Redesigning a nanobody against an FeS cluster biogenesis protein

The target is an FeS cluster biogenesis domain-containing protein from Eubacteriales: MNIKIEPTVFAELKDAMTKEGKTAARFYASGCGCKGPVFDISFDHVKEDDVVEEFEGTKFVYEKDFAAALKAPEIIKTENGFAVKRSACGC

The starting nanobody, numbered sequentially along its chain: QVQLVETGGGLVQPGGSLRLSCTASGFTSSYYYMTWYRQAPGKQRELVAVITITSGTTNYTDSVRGRFTISRDNTKNMVYLQMNSLKPEDTAVYYCNVDGSDSWGQGTQVTVSS

Structure prediction before any mutation:
């Protein structure tokens, strides 16, 4: 996994995780986009079957079955929290 | 080399149901996800539903949520799409896919018309 995140967004993510009392950021599928699954970020603890990635001292977790969709996720801040940047949909 | 075969399409009236099947072969990964896409004439292929093969986590595009159900068969790498309450806007060629790969089958035509 090769995570892309702006330093200011990463600082906000770590602060939010600490305020929720959690130790990991979880990639989870929240829906379908035009080119693939849509992922959002929740804060959680590591679970038994998680894939665990460390990035700059922070743990990121996800389901094994989504490894191909999460090879190089770009994390952005949205109105509703943190998410993986979606591929552009054709209009 | 991934091979995908879609079956189960047909002509149905609005409000009808169809069940699509997808057989996937020619890959070695034990952990992957499968998807259904659809493509209407003159439109781009769009994602309809997702299932993770080992955990069974599902997701849907908003226009089909509550009407379509994606499921899997653990024994033959088969994935299904149960389509209920079909609408004319569901008319498309339906394709399955493994891990968002560039490999595609021929698809199966679904036509919803009175």
């Amino acid at each position: 996994m090769n995570i892309k995140i702006e330093p200011t967004v990463f600082a906000e993510l770590k602060d939010a995780m600490t305020k929720e009392g959690k130790t990991a950021a979880r990639f989870y599928a929240s829906g379908c986009g035009c080119k693939g699954p849509v992922f959002d970020i929740s804060f959680d603890h590591v679970k038994e079957d998680d894939v665990v990635e460390e990035f700059e001292g922070t743990k990121f977790v996800y389901e094994k079955d989504f490894a191909a969709a999460l090879k190089a996720p770009e994390i952005i801040k949205t109105e509703n929290g943190f998410a993986v940047k979606r591929s552009a949909c054709g209009c | 080399q991934v091979q995908l075969v879609e079956t189960g399409g047909g002509l149905v009236q609005p409000g009808g149901s169809l069940r699509l099947s997808c057989t996937a072969s020619g890959f070695t990964s034990s952990y992957y996800y499968m998807t259904w896409y659809r493509q209407a004439p003159g439109k781009q292929r769009e994602l309809v539903a997702v299932i993770t093969i080992t955990s069974g986590t599902t997701n849907y595009t908003d226009s089909v949520r509550g009407r379509f159900t994606i499921s899997r068969d653990n024994t033959k790498n088969m994935v299904y799409l149960q389509m209920n309450s079909l609408k004319p806007e569901d008319t498309a060629v339906y394709y399955c896919n493994v891990d968002g790969s560039d490999s595609w089958g021929q698809g199966t035509q679904v036509t919803v018309s009175s």

All structures and binding outcomes here are computed predictions, not laboratory measurements.

1. What do S30V and Y32L do in the binder's CDR1? Prediction: a large loss, with no reliable binding pose. Ser30 only grazes target Asp65, while Tyr32 hydrogen-bonds to it through the backbone. Leucine retains that backbone, so these contacts do not explain the loss.

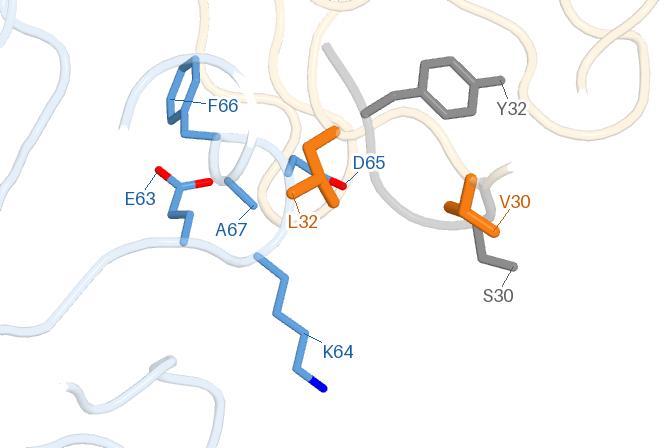
Y32L and S30V overlaid on the earlier pose near target Asp65, with old side chains gray, new ones orange and target residues blue. Only one of the repeated predictions is pictured each time, with dashes for its possible hydrogen bonds; only those that persist from model to model count as bonds in the text.

2. What about keeping CDR1 aromatic with Y31W and Y32H? Prediction: the nanobody binds far more weakly. Its Tyr31 originally rests against target Lys64, beside Tyr32's backbone bond to Asp65. The variant cannot be placed confidently, suggesting that aromatic character alone is not enough here.

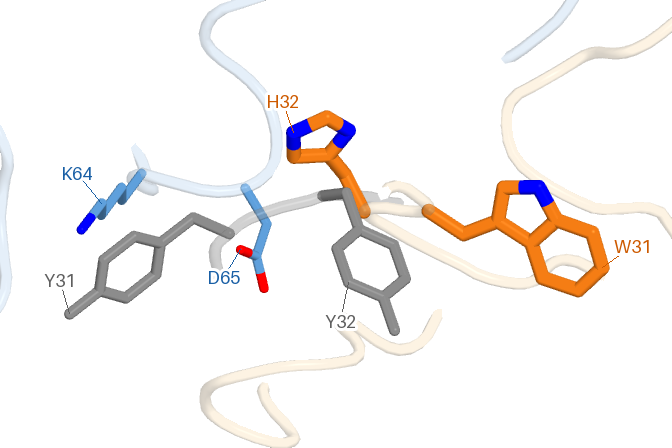
Y32H and Y31W beside target Lys64 and Asp65.

3. How does the binder respond to Y33F and T57A? Prediction: affinity decreases sharply, and the pose becomes uncertain. Tyr33 lies against the target's hydrophobic Pro37, Phe66 and Ala69, and Thr57 in CDR2 hydrogen-bonds to target Glu63. Each replacement removes a hydroxyl, and either could be responsible.

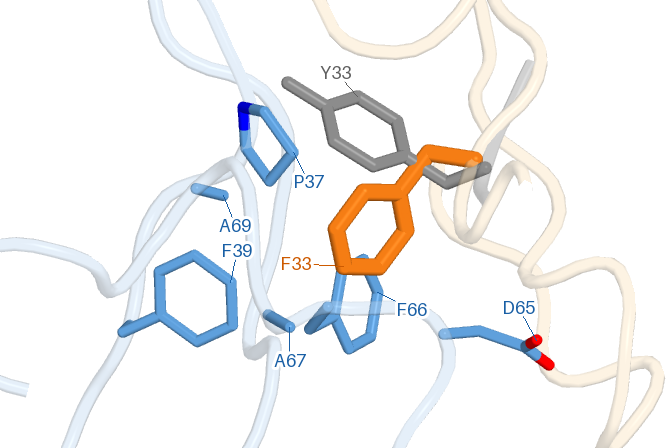
Y33F overlaid on the earlier pose, near target Pro37, Phe66 and Ala69.

4. What if T57A accompanies T52N instead? Prediction: the pair strongly destabilizes the complex. Binder Thr52 sits against target Asp65 and Phe66, and a more polar asparagine may suit that ring poorly. With no dependable pose and Thr57 also replaced, the cause stays open.

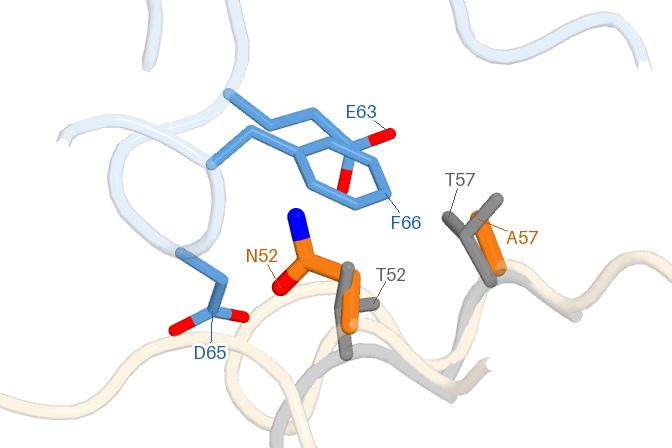
T52N and T57A on the earlier pose, with target Glu63, Asp65 and Phe66.

5. How do T54V and N59Q fare in CDR2? Prediction: they are very harmful, leaving no credible pose. Binder Thr54 hydrogen-bonds to target Asp65 through both backbone and side chain, while Asn59 bonds to the target backbone at Ala29 and Gly31. Valine lacks the hydroxyl and glutamine pushes the amide farther out, either of which might spoil the fit.

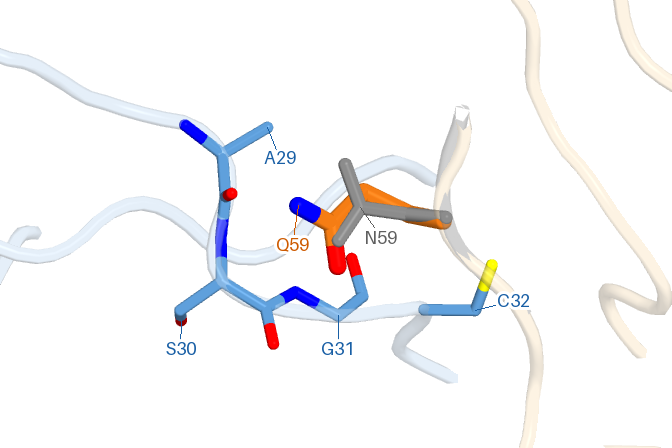
N59Q on the earlier pose, alongside target Ala29 through Cys32.

6. What happens when Y32K and T57D introduce charges? Prediction: much weaker binding. Binder Tyr32 and Thr57 bond to target Asp65 and Glu63, respectively. Aspartate at 57 could repel Glu63, though the variant's geometry is too uncertain to confirm this.

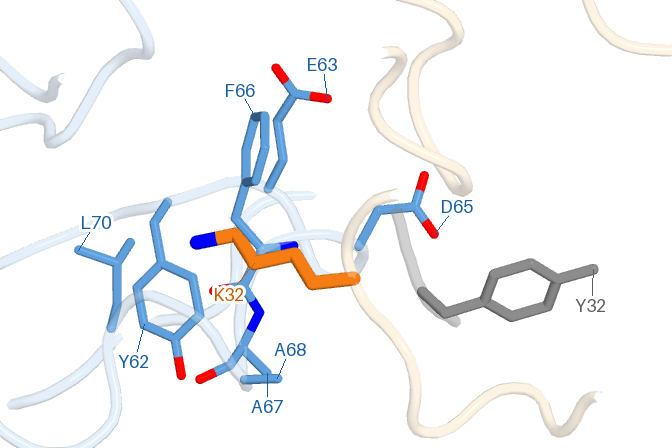
Y32K on the earlier pose, near target Glu63, Asp65 and Ala68.

7. Where do Y33S and T57I lead? Prediction: to a large loss and an unresolved pose. Serine is probably too small to cover target Pro37, Phe66 and Ala69 as Tyr33 does. Isoleucine also cannot make Thr57's hydrogen bond to target Glu63, so the effects are entangled.

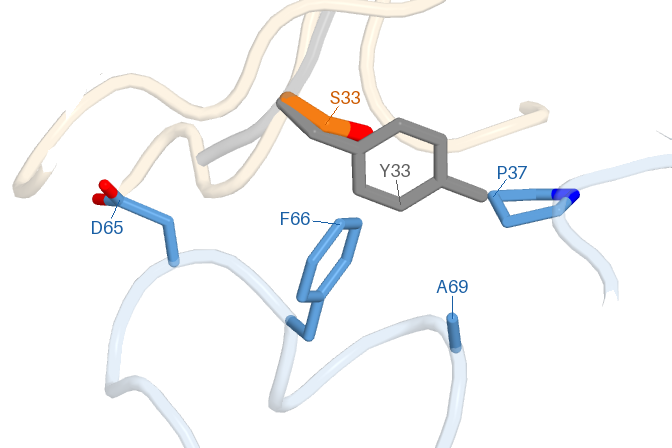
Y33S on the earlier pose, facing target Pro37, Phe66 and Ala69.

8. What comes of V50I and T54N? Prediction: the nanobody binds more tightly, and this becomes the running best. Ile50 keeps valine's contacts with target Pro37 and Phe66 and also reaches Cys32, while Asn54 preserves threonine's bonds to Asp65. Elsewhere, binder Tyr31 gains contact with Asp65, while framework Gln44 and Leu47 let go of target Gly90 and Gly33, respectively. Isoleucine's extra carbon may fill hydrophobic space better, but this round does not isolate it.

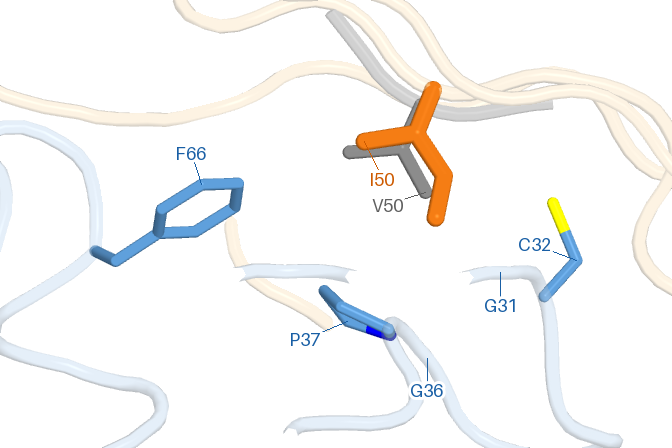
V50I among target Cys32, Pro37 and Phe66.

9. How do T57Y and N59L affect the new running best? Prediction: affinity increases, and both are carried forward. Tyr57 trades threonine's bond to target Glu63 for one to the Ala29 backbone, and leans on Ala29 and Phe66. Leu59 loses asparagine's bond to the target's Gly31 backbone but still touches Ala29 and Gly31. Binder Ser55 also loses its side-chain bond to Asp65, so better nonpolar packing plausibly outweighs the polar contacts surrendered.

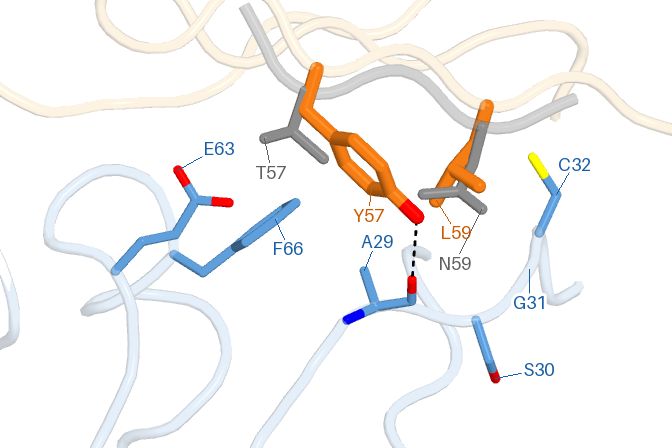
N59L and T57Y with target Ala29, Gly31, Glu63 and Phe66.

10. What is the effect of Y31D with T52W? Prediction: the complex is greatly destabilized, with no trustworthy pose. Aspartate removes the binder ring that lies against target Lys64 and Asp65, and puts a negative charge near the latter. Tryptophan may be too bulky for Thr52's place against Asp65 and Phe66.

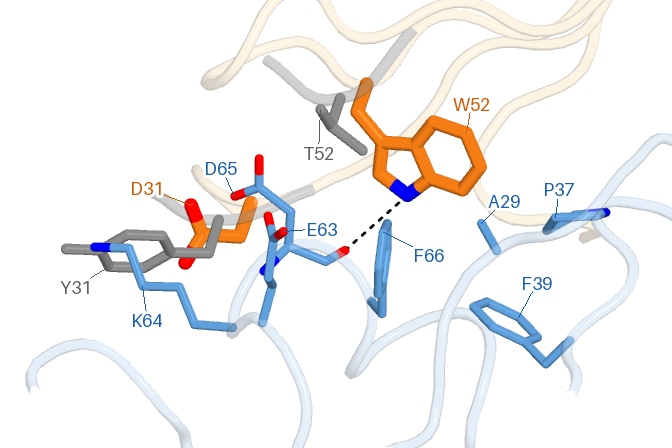
T52W and Y31D near target Lys64, Asp65 and Phe66.

11. What about smaller side chains, with T52A and N54S? Prediction: a gain, so both join the running best. Ala52 still touches target Asp65 and Phe66. Ser54 keeps its backbone bond to Asp65 but loses asparagine's side-chain bond and packing, while binder Tyr33 gains a backbone-to-backbone bond with Asp65. Together, the smaller residues may let the loops settle closer.

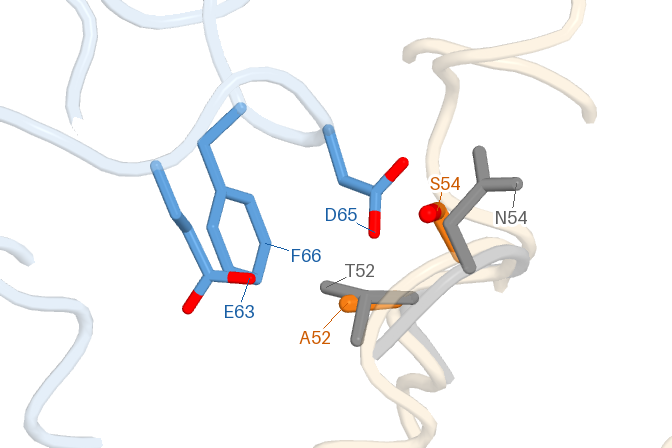
T52A and N54S beside target Glu63, Asp65 and Phe66.

12. What does trimming CDR1 and CDR3 with Y31G and D99S do? Prediction: it is harmless but brings no clear gain, so neither replacement is kept. Tyr31's packing against target Lys64 and Asp99's against Ala68 fade to glancing contacts, while binder Ser54 gains a side-chain bond to Asp65. Either that packing matters little or the new bond compensates.

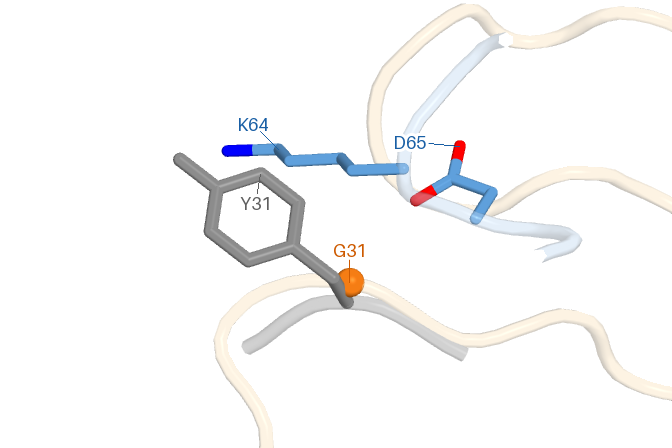
Y31G next to target Lys64 and Asp65.

13. How does the interface take Y31Q and Y33R? Prediction: affinity decreases steeply, and no pose is convincing. Both binder rings go, Tyr31 from target Lys64 and Tyr33 from Pro37, Phe66 and Ala69. Since position 31 tolerates glycine in round 12, charged arginine on that hydrophobic patch is the likelier cause.

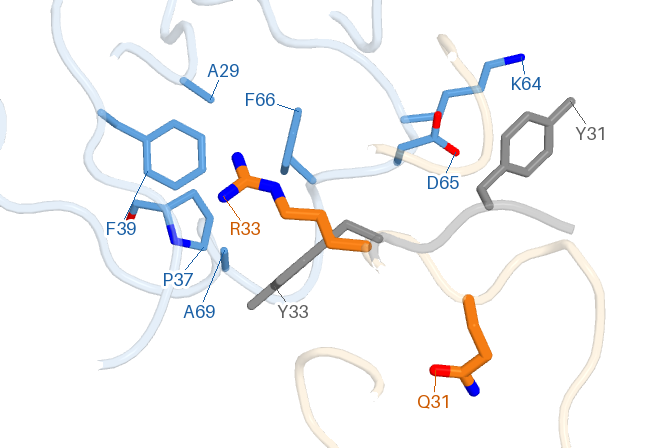
Y33R and Y31Q on the earlier pose, with target Pro37, Lys64 and Phe66.

14. What follows from adding rings with S30Y and L59W? Prediction: the nanobody binds much more weakly and in a different pose. Position 30 moves from brushing target Asp65 to touching Lys19, and position 59 leaves Ala29 and Gly31 for Pro7. Tryptophan may not fit against the target strand where leucine sits, though Tyr30 could contribute.

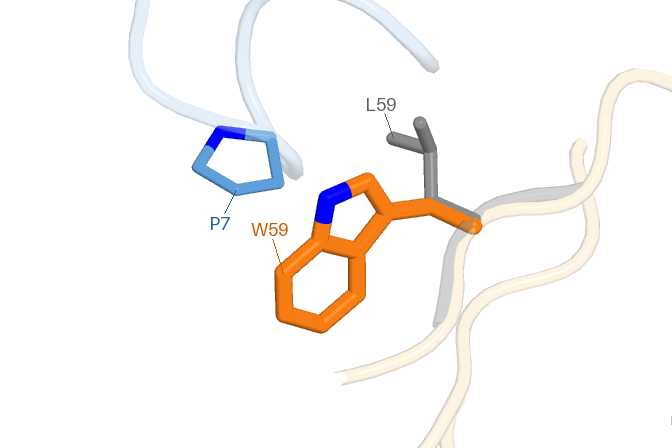
L59W near target Pro7, with the old binder overlaid on the variant's pose.

15. How do I53K and D99W compare with the running best? Prediction: they are very harmful, and the binder's placement is unclear. Ile53 bonds to target Asp65 through its backbone, and Asp99 touches Ala68. Lysine might unsettle CDR2 despite its complementary charge, or tryptophan might crowd the target helix.

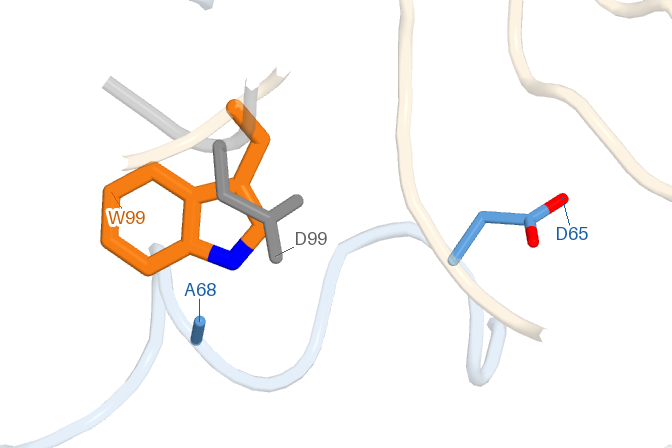
D99W beside target Asp65 and Ala68.

16. What do the conservative replacements Y31F and S54T bring? Prediction: a loss, so the running best stands. Phe31 keeps tyrosine's contact with target Lys64, and Thr54 retains the backbone bond to Asp65 while adding a side-chain bond. The contacts do not account for this result.

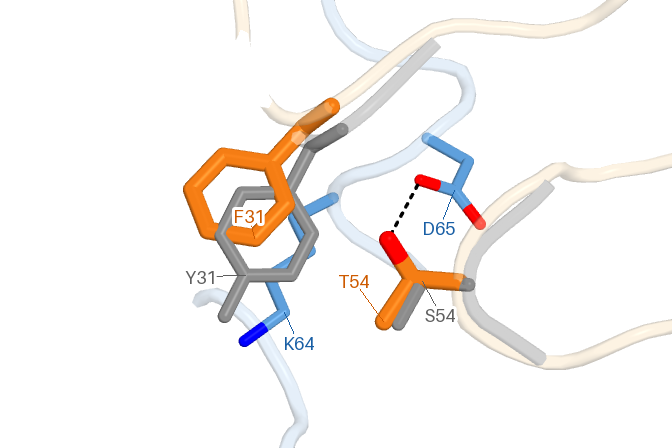
Y31F and S54T with target Lys64 and Asp65.

The overall best design comes from round 11 and is predicted to bind far more tightly than the start. It carries V50I, T52A, T54S, T57Y and N59L, all in CDR2: QVQLVETGGGLVQPGGSLRLSCTASGFTSSYYYMTWYRQAPGKQRELVAIIAISSGYTLYTDSVRGRFTISRDNTKNMVYLQMNSLKPEDTAVYYCNVDGSDSWGQGTQVTVSS

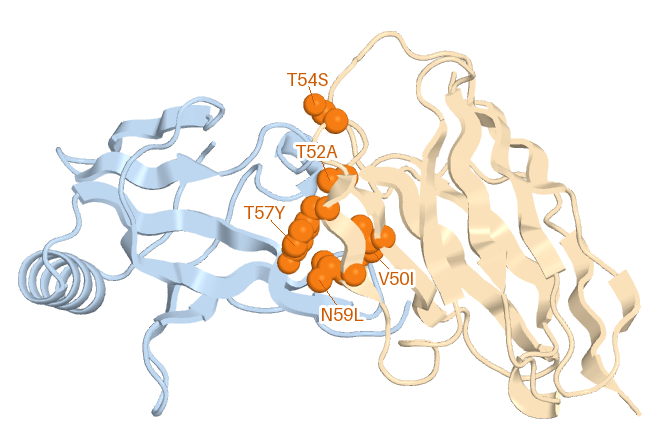
The final complex, with the target pale blue, the binder pale orange and side chains that differ from the start as orange spheres.

The predictions favor a binder that covers the target's hydrophobic surface around Pro37 and Phe66. Tyr33 and Ile50 do this, with a small alanine at 52. Along the target's Ala29 to Gly31 strand, the preferred pair is tyrosine at 57, offering a ring and a hydrogen bond, and a medium-sized nonpolar leucine at 59. Framework Tyr37 and Leu47 hold the adjoining target loop.

Target Asp65 is the polar anchor, held by the binder's backbone at 32, 33 and 53 to 55. A small serine works at 54, and Ser55 also bonds to target Glu63. Extra side-chain bonds to Asp65 do not reliably raise predicted affinity, and binder positions 31 and 99 tolerate being trimmed together.

The predictions disfavor designs that replace Tyr32 or Tyr33, put tryptophan at 31, 52, 59 or 99, or introduce charges into CDR1 or CDR2. Because every replacement arrives with a partner, these preferences for individual positions remain inferences.